Substitutions in a minibinder against a Campylobacter DUF1018 protein

The starting design is a 69-residue minibinder: SSSELSFIARVLAQAFRFAQREQGLDSPRVSRLLRAAARTTDEREASRLIREAAREFRRLLRERRRRAR

Its target is a DUF1018 domain-containing protein from Campylobacter: MTKSQEIYRKKLLAMIHLHPFHKHAVQEGAWDVFLQSWGVGSCAELNVKELVNVLAVMDGKAAPRRFEDAATAPQVFAIRNAWQRVAVNVSETALLAFVGRIIKQPCTDVSKLSKKQASWVIAALRKMREAR

Predicted complex (target, then binder):
Amino acid sequence: MTKSQEIYRKKLLAMIHLHPFHKHAVQEGAWDVFLQSWGVGSCAELNVKELVNVLAVMDGKAAPRRFEDAATAPQVFAIRNAWQRVAVNVSETALLAFVGRIIKQPCTDVSKLSKKQASWVIAALRKMREAR
Amino acid sequence: SSSELSFIARVLAQAFRFAQREQGLDSPRVSRLLRAAARTTDEREASRLIREAAREFRRLLRERRRRAR
């Protein structure tokens, strides 16, 4: 996260804490319950996209959503590179089938993985390489 | 004011529906309480209903935590 994104994130947190909904939810003992819509105990656990979503929900303009960060370009590269080194069949179709087994759901594009899913795939490929 | 509490109750009800789907928290009672809070024009009643819904939701969270161990 860049310095500009850090500043923006702090601004979002301030806007949330100054919002009338926050004041009333705290007064009614419902703020922690509200945050459970994102499965967190504090806004500090939410990323920037989720904080924007919190504000929109507090305004009655959106439903709560979780936003998983997309896999980074280095993670995608690491997956493709490791696959070429361990796979008998290096085709895209075979890679996507393997990835789908690891993440336990269909995958149509490695670049669409979350950071968490990509880390699972990288770990699996590392173990395959080590097992030779 | 009762209109502010009604709005808050509607927002909380929407948020709780999401928690039901995503976190496996299901309570007809919490949903009923929040809908009633959104409908009433009595500020004291709305506050009471929201507080009761919040207490019940916390109870559900504690129960889920025990089961997960």
């Amino acid at each position: 996260m860049t310095k500009s994104q850090e500043i923006y994130r702090k601004k979002l947190l301030a806007m949330i804490h100054l919002h009338p909904f926050h004041k009333h939810a705290v007064q009614e003992g419902a703020w922690d319950v509200f945050l459970q819509s994102w499965g967190v105990g504090s806004c500090a656990e939410l990323n920037v996209k989720e904080l924007v979503n919190v504000l929109a929900v507090m305004d009655g303009k959106a439903a709560p959503r979780r936003f998983e960060d997309a896999a980074t370009a280095p993670q995608v590269f690491a997956i493709r590179n490791a696959w070429q080194r361990v796979a008998v069949n290096v085709s895209e179709t075979a890679l996507l089938a393997f990835v789908g087994r690891i993440i336990k759901q269909p995958c149509t594009d490695v670049s669409k993985l979350s950071k968490k899913q990509a880390s699972w795939v990288i770990a699996a490929l590392r173990k395959m390489r080590e097992a030779r | 004011s009762s209109s502010e509490l009604s709005f808050i109750a509607r927002v909380l009800a929407q948020a709780f529906r999401f928690a039901q789907r995503e976190q496996g928290l299901d309570s007809p009672r919490v949903s009923r309480l929040l809908r009633a809070a959104a409908r009433t024009t009595d500020e004291r009643e709305a506050s009471r209903l929201i507080r009761e819904a919040a207490r019940e939701f916390r109870r559900l969270l504690r129960e889920r935590r025990r089961r997960a161990r």

Binder helix 1 lies across the target's Phe21, Phe34 and Val57 and reaches the loop around Pro64. Helix 3 meets the target from Gln27 to Gln36, forming salt bridges with Glu28 and Asp32. All structures and binding effects here are computed, not measured. Each variant alters the reference, meaning the best binder so far, and is compared with it.

1. Ala15 touches target Phe34 and Ser37, Gln23 hydrogen-bonds to target Gln36, and Arg58 engages target Gly29 and Asp32. What does Ala15Leu/Gln23Arg/Arg58Lys do? Result: It ranks far worse. No reliable pose emerges, so contacts cannot explain the decline.

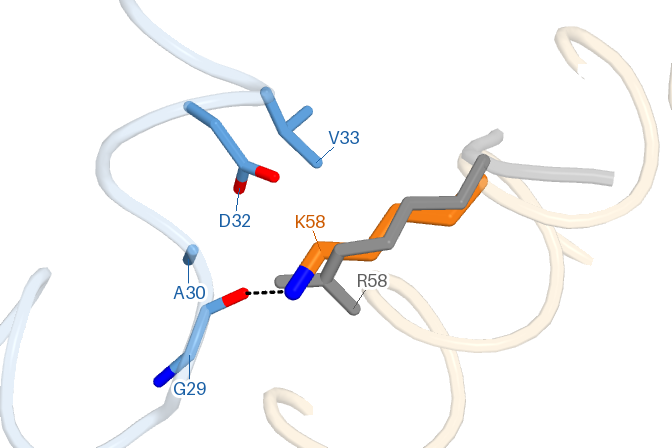
Arg58Lys beside target Gly29 and Asp32, with the old side chain gray, the new one orange and target residues blue. These views use one predicted model apiece and draw its polar contacts as dashes; the text counts only contacts that most of the models share.

2. Phe57 rests against target Val33 and Gln36. How does Ala15Gln/Phe57Ser/Arg58Gln fare? Result: It is predicted to be harmful. Gln15 adds contacts, but Ser57 keeps only target Val33, and Gln58 loses both the hydrogen bond and the salt bridge. The helix 3 losses may outweigh any gain.

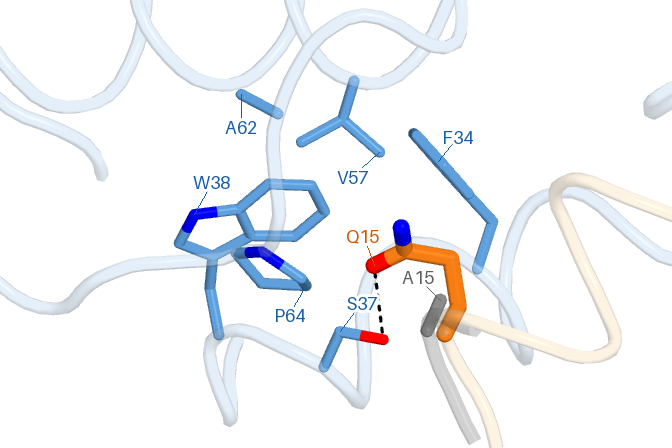
Ala15Gln among target Phe34, Ser37, Val57 and Pro64.

3. Phe7 lies against target Asp59 and Gly60. What follows from Phe7Leu/Gln23His/Arg58Lys? Result: The combination is predicted to be neutral and is not kept. Leu7 loses steady contact, His23 hydrogen-bonds to target Gln36, and Lys58, still positive, preserves arginine's interactions. New packing by binder Gln14, Phe16 and Phe18 may offset the missing ring.

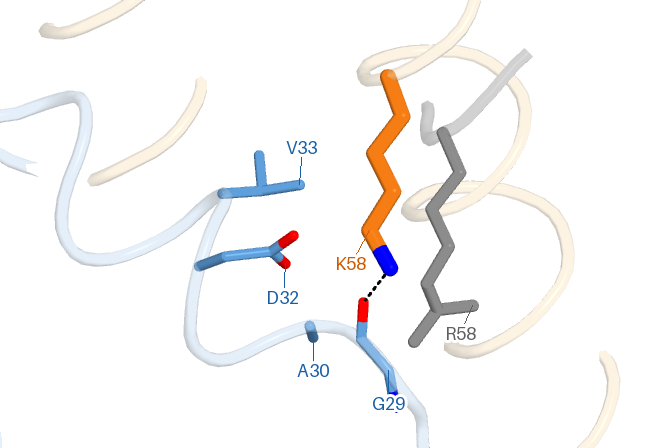
Arg58Lys with target Gly29, Asp32 and Val33.

4. Binder Arg64 only grazes target Gln36. Does Arg64Tyr matter? Result: It is predicted to be harmless, and the reference stands. Tyrosine reaches target Pro106 and hydrogen-bonds to the Cys107 backbone, contacts outside the main site that bring no evident gain.

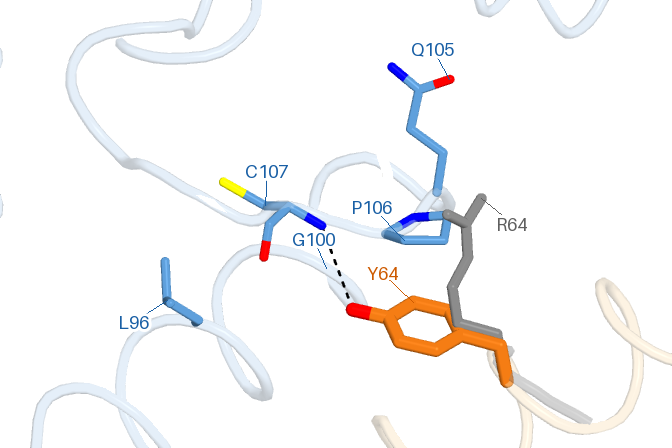
Arg64Tyr near target Pro106 and Cys107, with the old binder laid onto the new pose.

5. Val11 sits against target Phe21 and Val57. What happens with Val11Tyr/Phe57Val/Arg58Lys? Result: The variant ranks worse. Tyr11 trades target Val57 for Gly60, while binder Phe7 loses its contacts, perhaps displaced by the new ring. Binder positions 57 and 58 also release target Gln36 and Asp32, so no single cause is isolated.

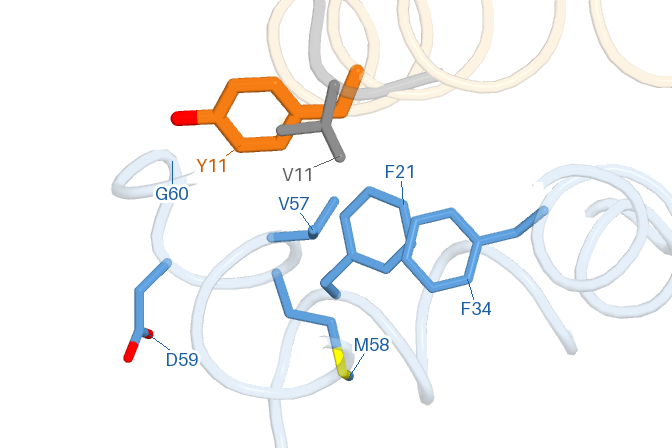
Val11Tyr among target Phe21, Val57 and Gly60.

6. Ala15 touches target Phe34, and its backbone hydrogen-bonds to target Ser37. What does Ala15Ser do? Result: It is predicted to be beneficial and enters the reference. Serine keeps those contacts and adds hydrogen bonds to target Ser37 and the Phe34 backbone. A small hydroxyl probably finds these partners without crowding them.

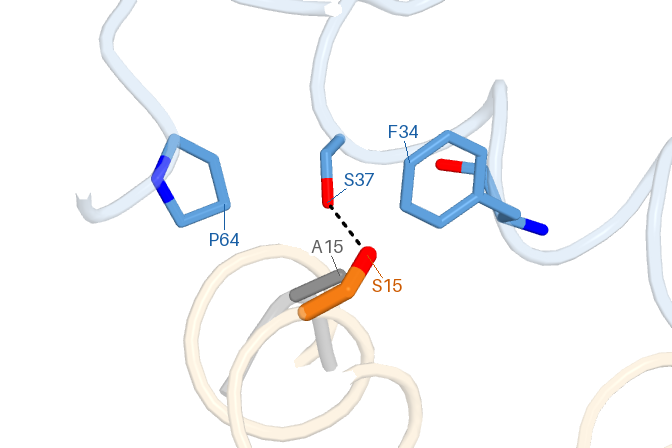
Ala15Ser beside target Phe34 and Ser37.

7. Phe18 now spans target Ser37, Pro64, Arg65 and Arg66, while the binder's own Arg65 brushes target Gln36. How does Phe7Asn/Phe18Asp/Arg65Gly compare? Result: It is predicted to be severely damaging. Asn7 and Gly65 make no lasting contact, and Asp18 retains only target Pro64. Losing both aromatic rings plausibly strips away packing, though glycine may also weaken helix 3.

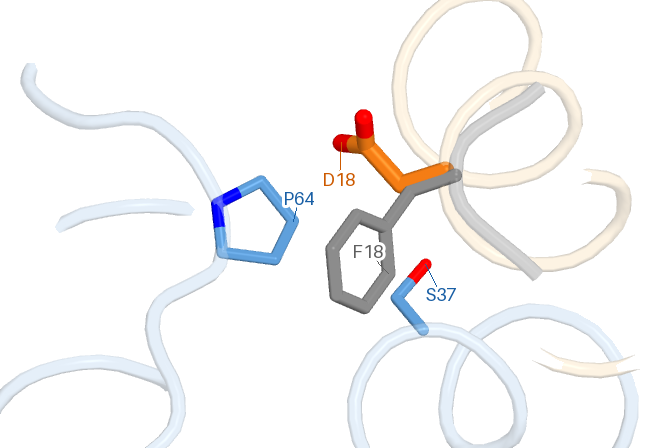
Phe18Asp near target Ser37 and Pro64, with the old binder superposed on the new pose.

8. Ile50 leans on target Glu28. What is the effect of Ile50Val? Result: It ranks worse. Valine still touches that glutamate, so the contacts offer no clear explanation. The shorter side chain may simply fill the space less well.

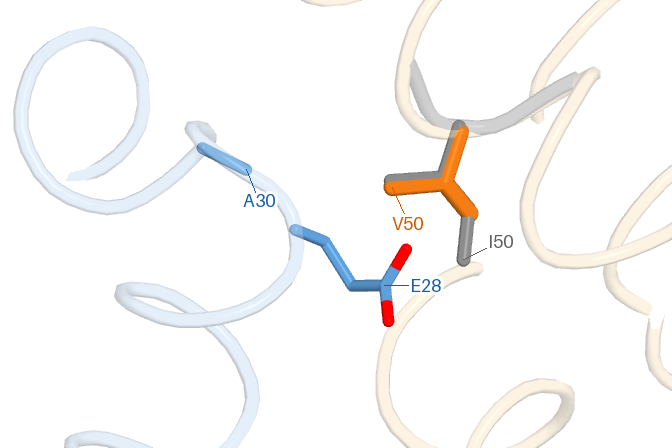
Ile50Val near target Glu28 and Ala30, with the old binder overlaid on the new pose.

9. Phe16 touches target Val33. How does Phe16Trp fare? Result: It is predicted to be deleterious. Tryptophan leaves that valine and merely skims target Ser37, while binder Ser15 loses its hydrogen bond to target Phe34. The larger ring seems to disturb the neighbouring fit.

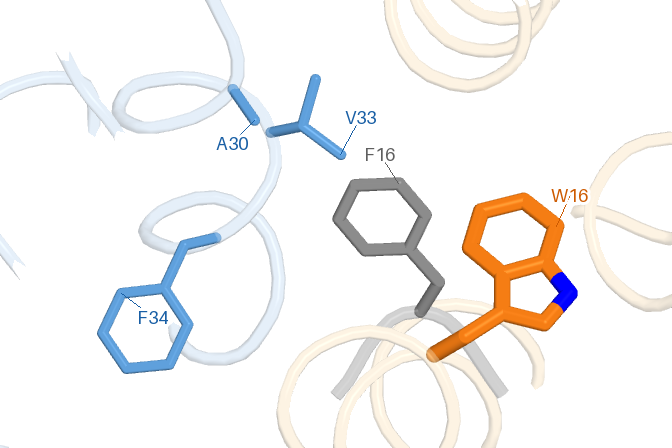
Phe16Trp with target Ala30, Val33 and Phe34.

10. Ser15 hydrogen-bonds to target Phe34 and Ser37, whereas binder Arg21 and Arg64 have no steady target partner. What comes of Ser15Ala/Arg21Asp/Arg64Lys? Result: The set is predicted to be advantageous and is carried forward whole. The hydroxyl's bonds disappear, and Asp21 and Lys64 stay off the interface, but binder Phe7 gains target Met58 amid other packing shifts. Since serine alone outranks alanine in variant 6, the gain may come indirectly from the other substitutions, perhaps through reduced positive charge.

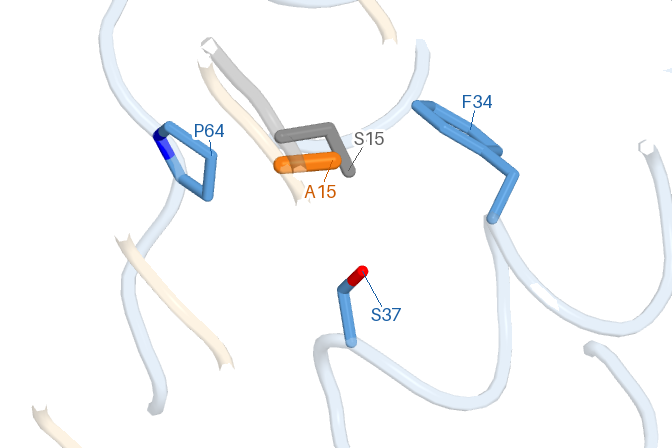
Ser15Ala beside target Phe34 and Ser37.

11. Ile8 contacts target Phe21 and His24. What does Ile8Thr change? Result: It ranks better and becomes the reference. Threonine keeps both contacts, and binder Glu4 and Leu5 now also reach target His24. A smaller, more polar side chain may let the start of helix 1 settle around the histidine.

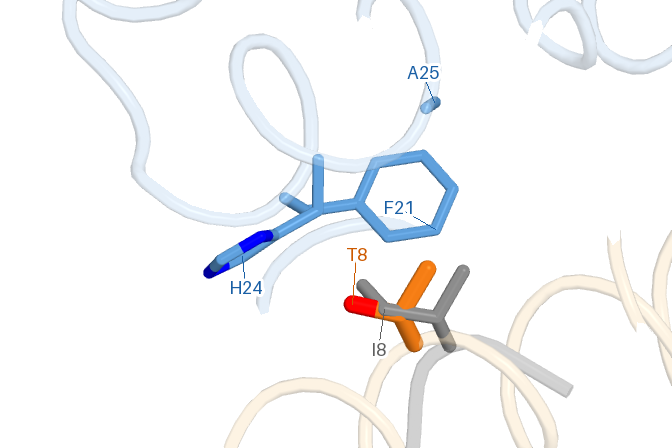
Ile8Thr beside target Phe21 and His24.

12. Phe7 now covers target Met58, Asp59 and Gly60. What does Phe7Leu do alone? Result: It is predicted to be very harmful. Leucine holds none of them, and binder Phe18 loses target Arg65 and Arg66. A flat ring probably suits this surface, although variant 3 suggests that the cost of removing it depends on the surrounding sequence.

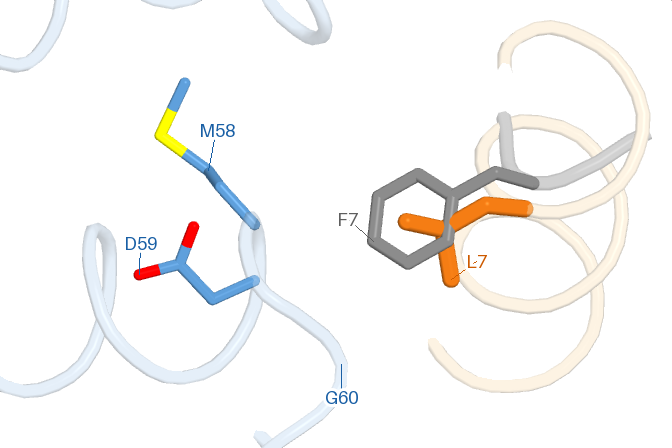
Phe7Leu with target Met58, Asp59 and Gly60.

13. Phe18 lies along the target's Pro64 loop, Ala54 touches target Ala30, and Arg58 pairs with target Asp32. How does Phe18His/Ala54Met/Arg58Gln rank? Result: It ranks far worse. His18 touches and hydrogen-bonds to target Pro64 alone, Met54 adds target Val33, and Gln58 gives up arginine's polar interactions. Reduced loop coverage and the lost charge are both plausible causes.

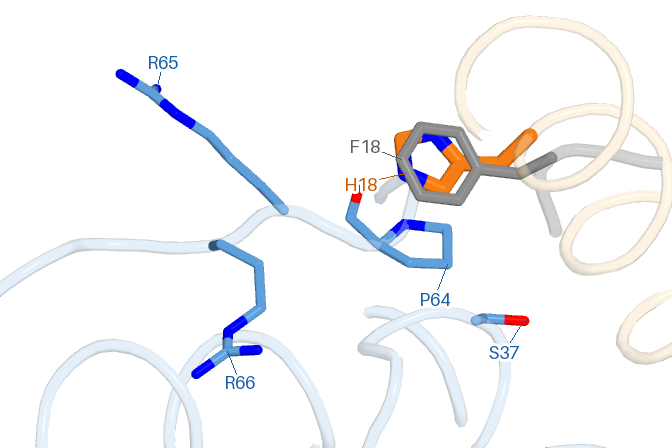
Phe18His among target Ser37, Pro64, Arg65 and Arg66.

14. Leu61 rests on target Gln36, with Phe7 and Arg58 placed as before. What follows from Phe7Ser/Arg58Tyr/Leu61Met? Result: It is predicted to be strongly deleterious. Met61 keeps its partner, but Ser7 has none, and Tyr58 exchanges target Gly29 and Asp32 for Val33. The missing ring and salt bridge may both contribute.

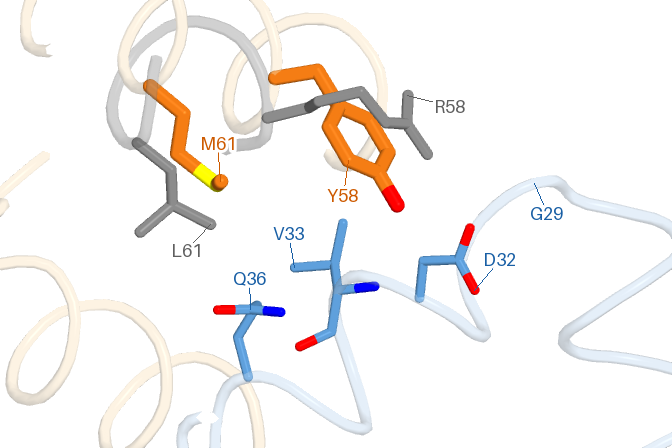
Arg58Tyr/Leu61Met with target Gly29, Asp32, Val33 and Gln36.

15. Gln14 lies against target Ala63 and Pro64. What happens with Gln14Arg? Result: It is predicted to be damaging. Arginine hydrogen-bonds to the target Gly60 backbone but abandons the earlier packing, and binder Glu22 stops packing against target Arg66. The new bond apparently does not repay those losses.

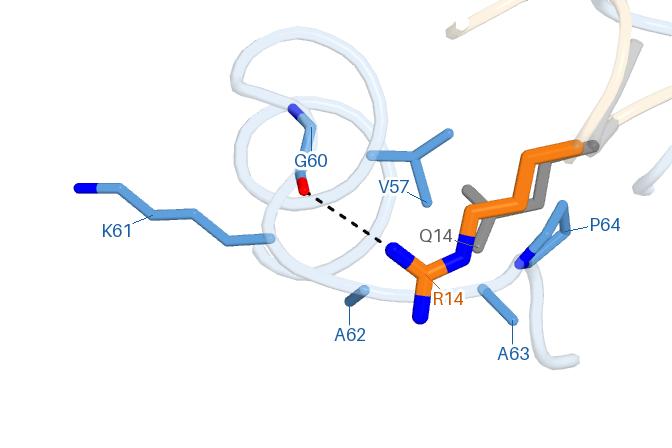
Gln14Arg near target Gly60, Ala63 and Pro64.

16. Phe7 covers target Met58 to Gly60, Thr8 meets target Phe21 and His24, and Ala19 touches target Gln36. How does Phe7Gln/Thr8Ile/Ala19Ile fare? Result: It is predicted to be tolerated, ranking about level, and is not adopted. Gln7 makes only glancing contact, Ile8 keeps threonine's partners, and Ile19 adds target Ser37. That extra packing might compensate, but its effect is not isolated.

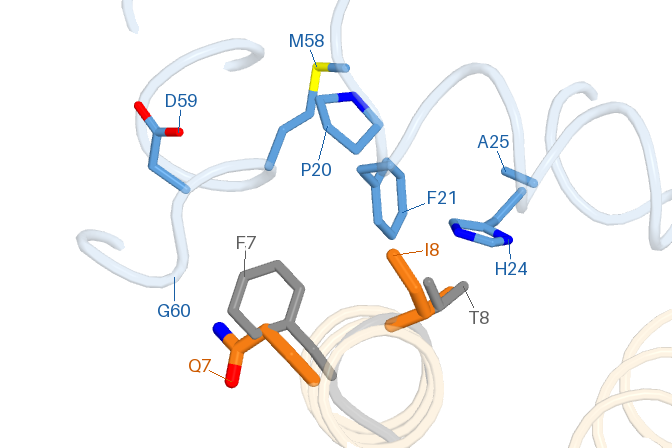
Phe7Gln/Thr8Ile with target Phe21, His24, Asp59 and Gly60.

The best design is variant 11, which carries Ile8Thr/Arg21Asp/Arg64Lys, has alanine back at position 15, and ranks far better than the start: SSSELSFTARVLAQAFRFAQDEQGLDSPRVSRLLRAAARTTDEREASRLIREAAREFRRLLREKRRRAR

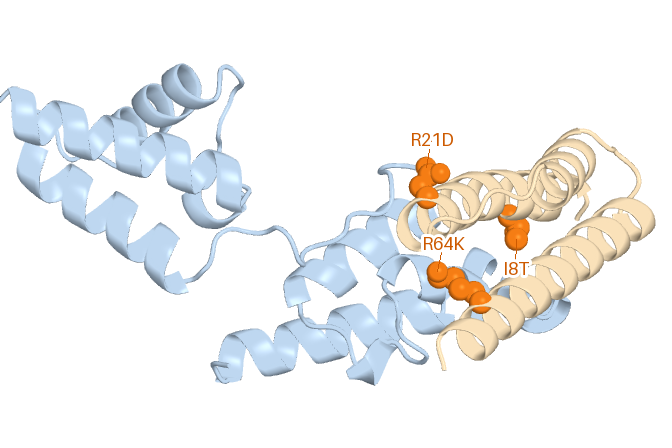
The final complex, with the target pale blue, the binder pale orange and side chains that differ from the start as orange spheres.

Against this target, the predictions favor a helix 1 with hydrophobic Val11 and Leu12 over the target's Phe21 and Phe34 patch, flanked by aromatic rings: Phe7 on target Met58 to Gly60, and Phe18 on target Pro64 to Arg66. They prefer threonine to isoleucine at binder position 8, glutamine to arginine at 14, and a small alanine or serine at 15. On helix 3, the favored design keeps Ile50 and Arg51 against target Glu28, Phe57 on target Val33, and a positive residue at 58 facing target Asp32.

The predictions discourage tryptophan at binder position 16, valine at 50 and, in most backgrounds, removal of Phe7. Replacing Phe18 or Phe57, or neutralizing position 58, also looks unfavorable, though that evidence comes only from combined substitutions. New hydrogen bonds generally bring no predicted gain when they cost existing packing or a salt bridge.